The target was the flagellar FliJ protein from Hahellaceae.

Target sequence: MQRSKRMQPVLDQTQREEAAAREALAQAQQALTEAIQQVNDLEAYEQDYMSQMRNHSQSIRTASTYHSYHTFLTKLALAIRQQVGLVELREKQQAKCLLDWQASKSRLSNMESFIQRIRAEEDAAADKKLQQQLDEMSLQRFIARQRKPGRSS

Starting binder sequence: MKELIQLYKDLFALPQRRVAASPTSVNVNIALVPVAELMRSIKEILAAGGITEEDREELEELYRELQEYQEKLERMAEELRREAEAAA

The predicted pose of the binder on its target:
């Protein structure tokens, strides 16, 4: 069995590893985008709530109204802080997935180059062997002509 | 009174719009906070008294609407929690 054919299962596994790392990176990128969008949505919600409080008369701002305002903005600020922490986690996960994919891509490129070199060597060896066979056939025809001259037409 | 009731209606509309536009677990759970705070504030006003019968009836109606929505949000939050566990 040719060395290049024995290497095919290793190439196939390396290709699967690169594809898996590429998919993991894409998923990490999407998760980061979603986390960033959630922060933006919560900040917009905070602004909408504050706009409603500004749109109404100051004369109806009671202790109960201020309590509700303070409680909600406090909970919302905590949720924003937690969601920013999630963004930071998603950034680290995406960075790791990027490094993993880059490593797997390098391993795949190296394996492809190695196998291509082996195939080129095998092809060159096969061509050399064929040329030797053709040269030997030419010699046998030369020898046969020396023994049977005159039938050349 | 009427101005306060209108403010509470406007504040109630905010979580409803946000959840309708994007029914994520975070948005649903955040919406529970203003709903619960409005319900508590209305109960305080009703207990203190000194408001007209018309205003009392409007506040009781709003409280009922908030309660129904709170129950809806709680069901949504539970459904989203189960979906997240199934995907894990």

All structures and outcomes below came from computed models and comparisons between them, not from measurement.

The first step made the substitution R18->L in helix 1 of the binder. The arginine had formed a salt bridge with target D48, hydrogen-bonded to the backbone of target A44, and rested against A44 and Y45. With R18->L, predicted binding improved greatly over the starting design, and the variant became the baseline. The leucine lay against target D41, L42 and Y45. Elsewhere, binder V26 reached target Q83, while contacts with target M53, I60 and K75 were lost. An uncharged side chain probably suited the nonpolar surface of L42 and Y45 well enough to outweigh the salt bridge.

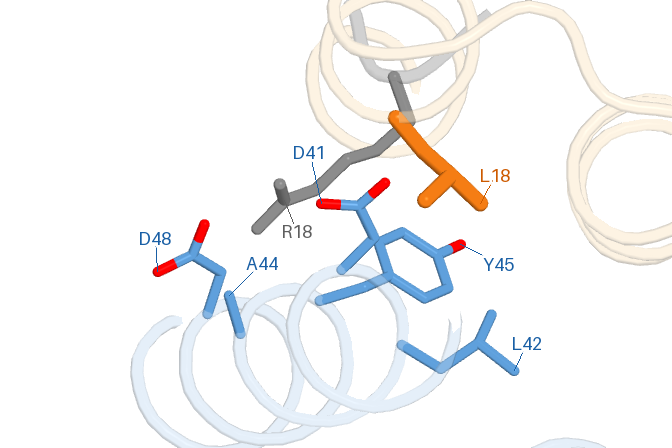
R18->L, with the old side chain in gray, the new one in orange, and target D41, L42, A44, Y45 and D48 in blue. Only one of the repeated predictions is pictured each time, with dashes for its possible hydrogen bonds; the text follows the consensus of the predictions, so the two can differ.

The next step tested L14->A, one turn earlier in the helix, where the leucine touched target Y45, D48, Y49 and Q52. Once this substitution was made, binding was expected to decrease relative to the baseline, so L14 stayed. Alanine reached only target Y45. Its single methyl group was probably too short to cover the surface that leucine had buried.

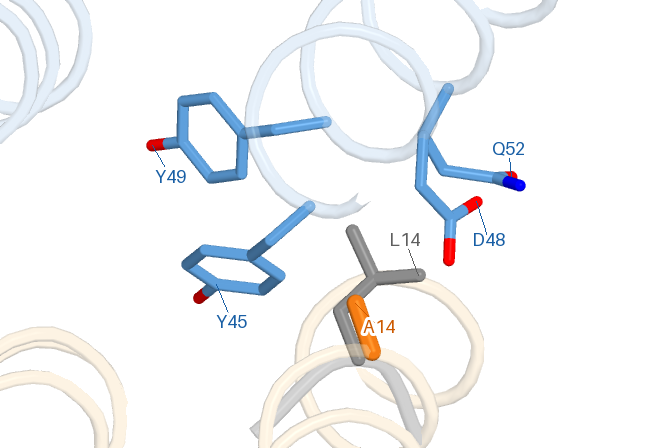
L14->A beside target Y45, D48, Y49 and Q52.

The third step combined L11->I in helix 1, S22->H in the loop, and N27->Y and V33->L in helix 2. Binder L11 had contacted target Y49 and Y69, and S22 had grazed target D41. N27 had hydrogen-bonded to target Q38, and V33 had leaned on target F72. Put simply, the set was predicted to make the binder stick far less tightly, and it was dropped. The variant could not be placed reliably on the target. Losing the asparagine's hydrogen bond may have contributed, but no single substitution could be blamed.

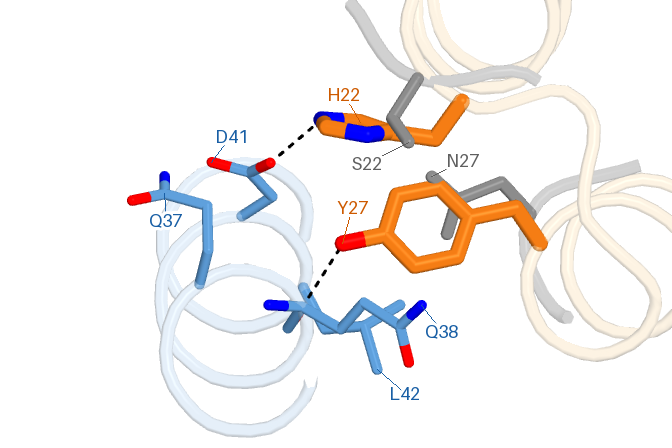
N27->Y and S22->H near target Q37, Q38, D41 and L42.

The fourth step introduced A13->E and L18->Y in helix 1, with I30->M and L32->M in helix 2. Binder A13 and L32 had no consistent partners, whereas L18 touched target D41, L42 and Y45, and I30 touched target Y45, F72 and L76. Against the target, this form was predicted to perform on a par with the baseline, and it was not kept. The tyrosine lay along target A44, Y45 and D48, hydrogen-bonding to D48 and to the backbone of the other two. M30 met target F72, K75 and L76, while E13 and M32 stayed out of the interface. Positions 18 and 30 appeared to accept other sizeable uncharged residues, although gains and losses could have cancelled.

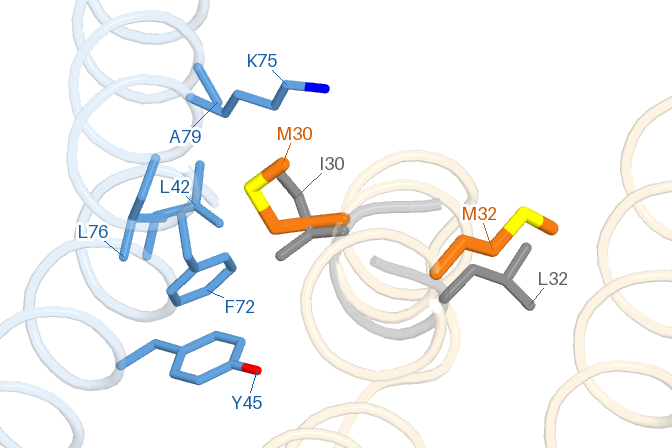
I30->M and L32->M with target L42, Y45, F72, K75, L76 and A79.

The fifth step, E3->D, shortened an acidic side chain at the start of helix 1 that only brushed target H56 and S59. With E3->D, modelled binding held steady, and the baseline was unchanged. Aspartate brushed the same residues, suggesting that so marginal a contact depended little on side-chain length.

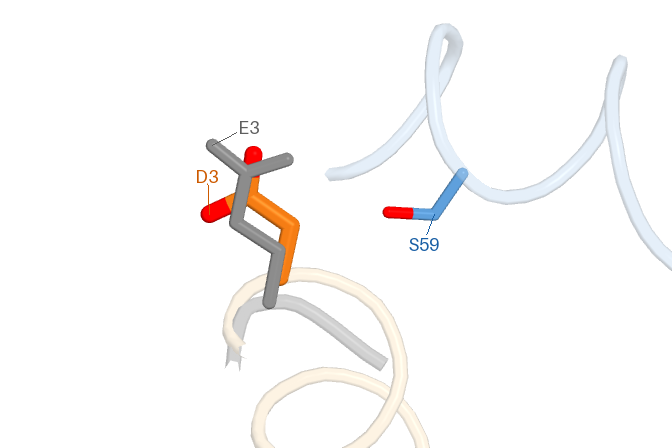
E3->D near target S59.

The sixth step placed N27->P early in helix 2, replacing the asparagine that hydrogen-bonded to target Q38. With the proline in place, binding was expected to fall far below the baseline, and N27 was retained. No dependable bound arrangement emerged. Proline lacks both asparagine's side-chain amide and a backbone NH, so it may have removed the hydrogen bond, disturbed the helix, or both.

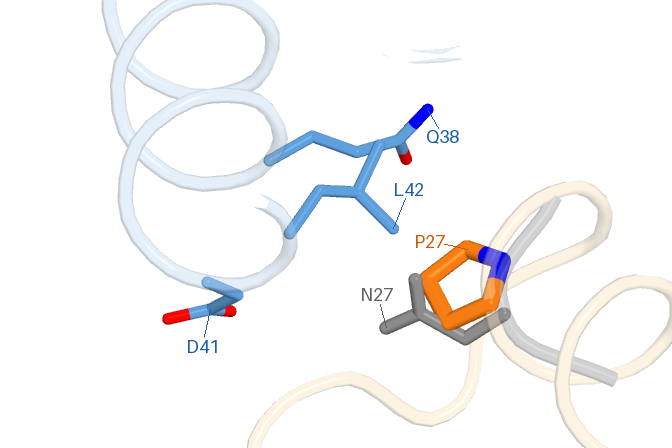
N27->P beside target Q38, D41 and L42.

The seventh step joined P15->K in helix 1 to V26->S, V33->F and E37->L in helix 2. Binder P15 had skimmed target Y45, and V26 had contacted target Q38, L42 and Q83. V33 had touched target F72, and E37 had hydrogen-bonded to target S68. In short, the binder was predicted to hold the target far less tightly, and the set was discarded. Its position on the target was too uncertain for contacts to explain the loss. Making one nonpolar contact residue polar, and one polar contact residue nonpolar, was a possible cause.

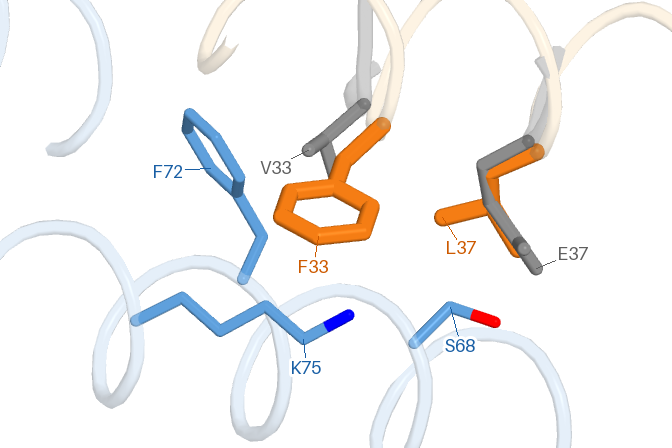
E37->L and V33->F, laid onto the earlier design's pose, with target S68, F72 and K75.

The eighth step made L11->F in helix 1, where the leucine sat against target Y49 and Y69. The L11->F form performed better in the prediction and became the baseline. Phenylalanine kept both partners and added target Q52, M53 and I60, while binder D10 settled against target H56. The larger, flat ring probably filled this aromatic and largely nonpolar patch more completely.

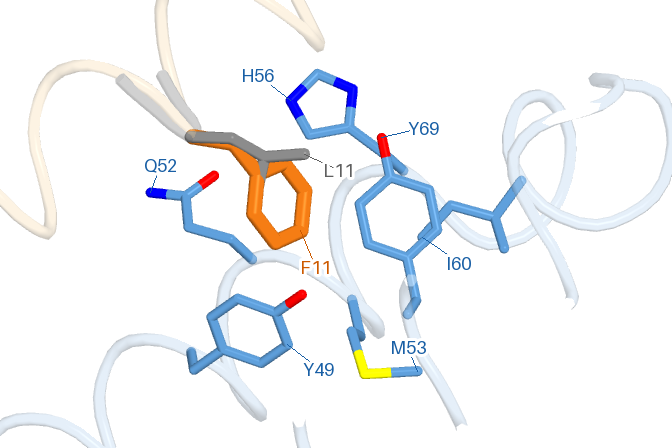
L11->F among target Y49, Q52, M53, H56, I60 and Y69.

The ninth step tested L4->E near the start of helix 1, where the leucine had no lasting contact with the target. With L4->E, computed binding held level with the baseline, and the substitution was not adopted. The glutamate found no steady partner either, which probably explained why the added charge mattered little.

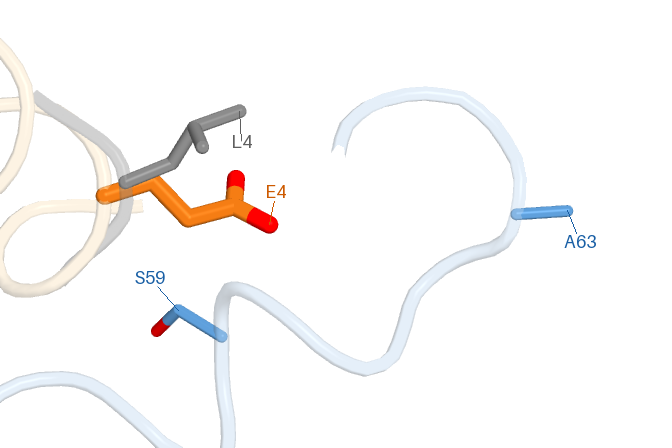
L4->E near target S59 and A63.

The tenth step, S41->A, removed a hydroxyl from a helix 2 residue that scarcely reached target T65. For this variant, binding was expected to stay level, and the baseline stood. Alanine made no consistent contact, and binder E37 lost its hydrogen bond to target S68. Neither that bond nor the serine hydroxyl seemed to contribute much.

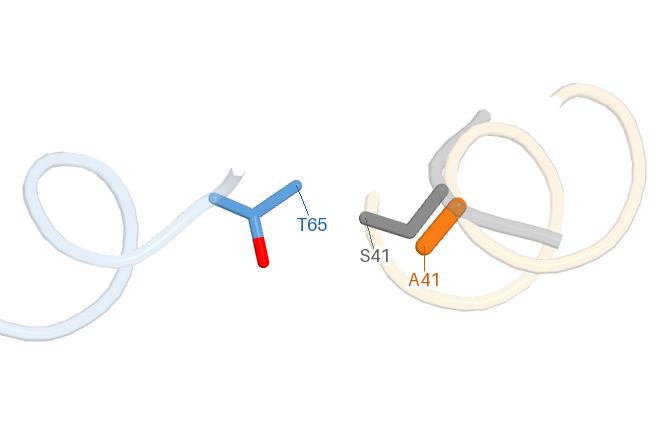
S41->A near target T65.

The eleventh step made L14->F, replacing the helix 1 leucine that lay against target Y45, D48, Y49 and Q52. Put simply, L14->F was predicted to make the binder stick far less tightly, and it was rejected. The variant had no trustworthy placement on the target. Together with the alanine result, this suggested a site with strict limits on size and shape, which a methyl group underfilled and a rigid ring overcrowded.

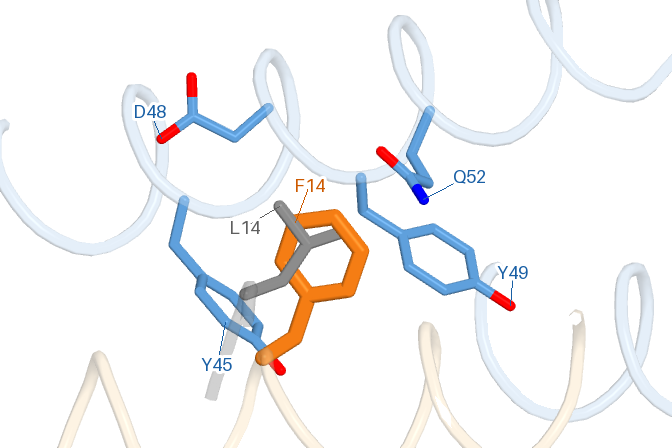
L14->F beside target Y45, D48, Y49 and Q52.

The twelfth step tested P34->A within helix 2, where the proline rested on target F72. Against the target, the P34->A form was modelled as on a par with the baseline, which was left as it was. Alanine still touched F72, although the hydrogen bond from binder E37 to target S68 disappeared. Either compact side chain apparently offered enough nonpolar surface to the ring.

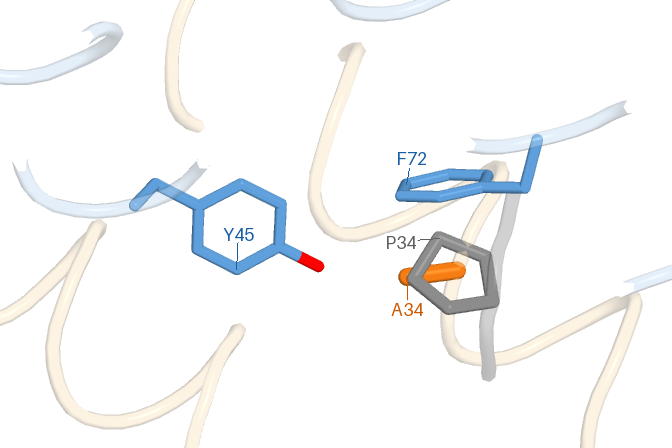
P34->A with target Y45 and F72.

The thirteenth step combined F11->W in helix 1, T24->H in the loop, and E37->D and S41->H in helix 2. Binder F11 had contacted target Y49, Q52, M53, I60 and Y69. T24 and E37 had hydrogen-bonded to target Q38 and S68, respectively, and S41 had grazed target T65. With these substitutions, predicted binding deteriorated sharply, and none was kept.

Tryptophan hydrogen-bonded to target Y49 and kept Y69, but exchanged Q52, M53 and I60 for T65 and S68. Binder H24 only skimmed target Q38, D37 still touched target S68, and H41 hydrogen-bonded to target S64 and S68. Binder D10 and L18 also lost contacts. The bulkier ring and the missing loop hydrogen bond were both plausible causes, but their effects could not be separated.

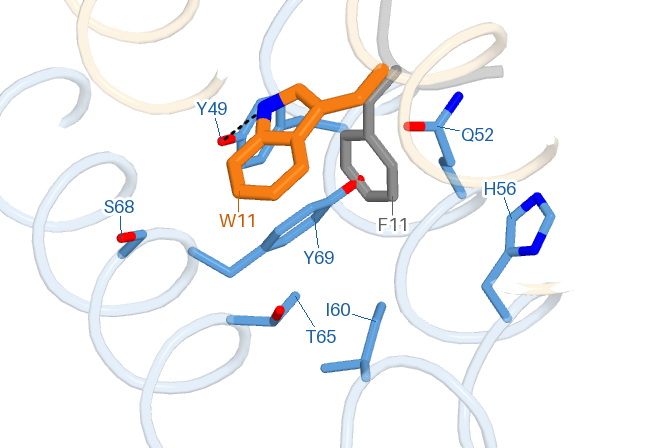
F11->W among target Y49, Q52, H56, I60, T65, S68 and Y69.

The fourteenth step made L7->A, Y8->L and R17->K in helix 1, and V26->E in helix 2. Binder L7 had lain against target H56 and S59, and Y8 had brushed target Y69. R17 had formed a salt bridge with target D48, and V26 had touched target Q38 and L42. Once these were combined, binding was expected to decrease greatly, so the baseline remained.

A7 kept only target H56, while L8 and K17 preserved their predecessors' contacts. E26 hydrogen-bonded to target Q38 but left L42, and the hydrogen bonds from binder T24 to target Q38 and from binder N27 to target D41 vanished. Reduced nonpolar contact at positions 7 and 26 may have been costly, though neither substitution was tested alone.

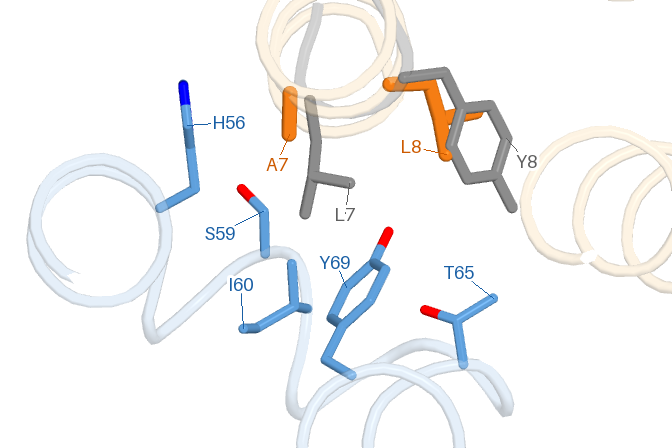
L7->A and Y8->L with target H56, S59, I60, T65 and Y69.

The fifteenth step brought together L4->E and D10->E in helix 1 with P34->A and S41->A in helix 2. Binder L4 had no steady partner, while D10 touched target Q52 and hydrogen-bonded to target H56. P34 rested on target F72, and S41 grazed target T65. In plain terms, the combination was predicted to make the binder stick more tightly, and it became the baseline.

E4 now lay against target I60, T62 and T65, hydrogen-bonding to the backbone of R61 and T62 and to both threonine side chains. E10 kept only target Q52, A34 stayed on target F72, and A41 skimmed target S64 and S68. Binder L7 gained target Q52 and M53, while F11 lost target I60 and Y69. A carboxylate is well suited to the backbone NH groups and hydroxyls in and beside a loop, so E4 may have supplied a new anchor. Yet L4->E, P34->A and S41->A had each been neutral alone, and D10->E was never isolated, so the gain could be assigned only to the set.

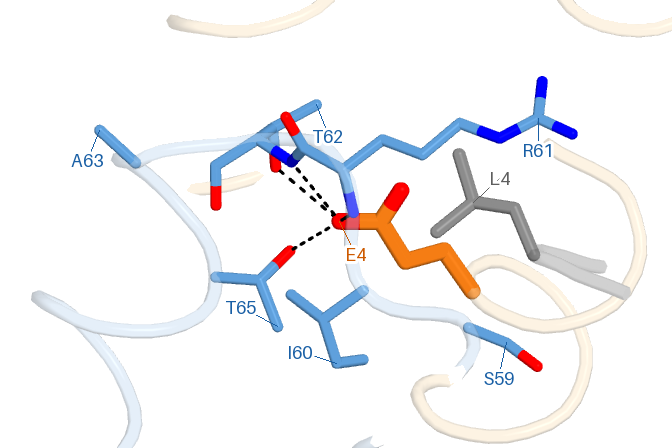
L4->E beside target S59, I60, R61, T62, A63 and T65.

This design was the best overall, carrying L4->E, D10->E, L11->F, R18->L, P34->A and S41->A. It was predicted to bind far better than the starting design, and its interface was modelled with confidence.

Final binder sequence: MKEEIQLYKEFFALPQRLVAASPTSVNVNIALVAVAELMRAIKEILAAGGITEEDREELEELYRELQEYQEKLERMAEELRREAEAAA

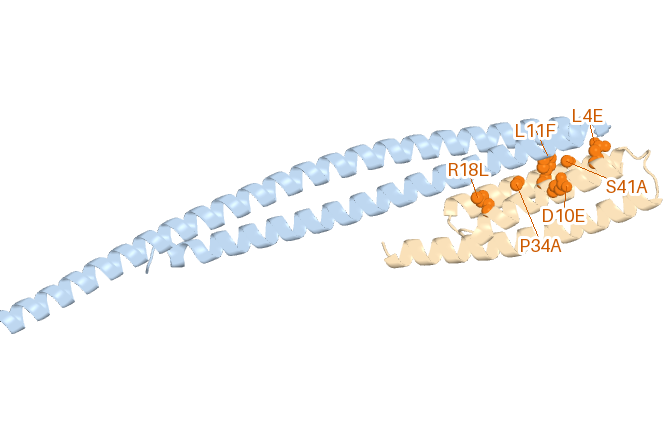
The whole final complex, with the target in pale blue, the binder in pale orange, and side chains that differ from the start as orange spheres.

For this target, the predictions favored a nonpolar face on binder helix 1, sized to each site. They preferred phenylalanine at position 11 against target Y49, Q52 and M53, leucine at 14 against target Y45 and Y49, and leucine over arginine at 18 beside target L42 and Y45. On helix 2, binder V26, I30 and V33 continued that face, with either proline or alanine at 34 against target F72. Polar side chains flanked it: binder T24 and N27 hydrogen-bonded to target Q38, and E4, in the final combination, engaged the target loop at R61 and T62.

The predictions argued against alanine or phenylalanine at binder position 14 and proline at 27. Less certainly, because the evidence came from combined substitutions, they also disfavored tryptophan at 11, bulky rings at 24 or 27, and a polar or charged side chain at 26.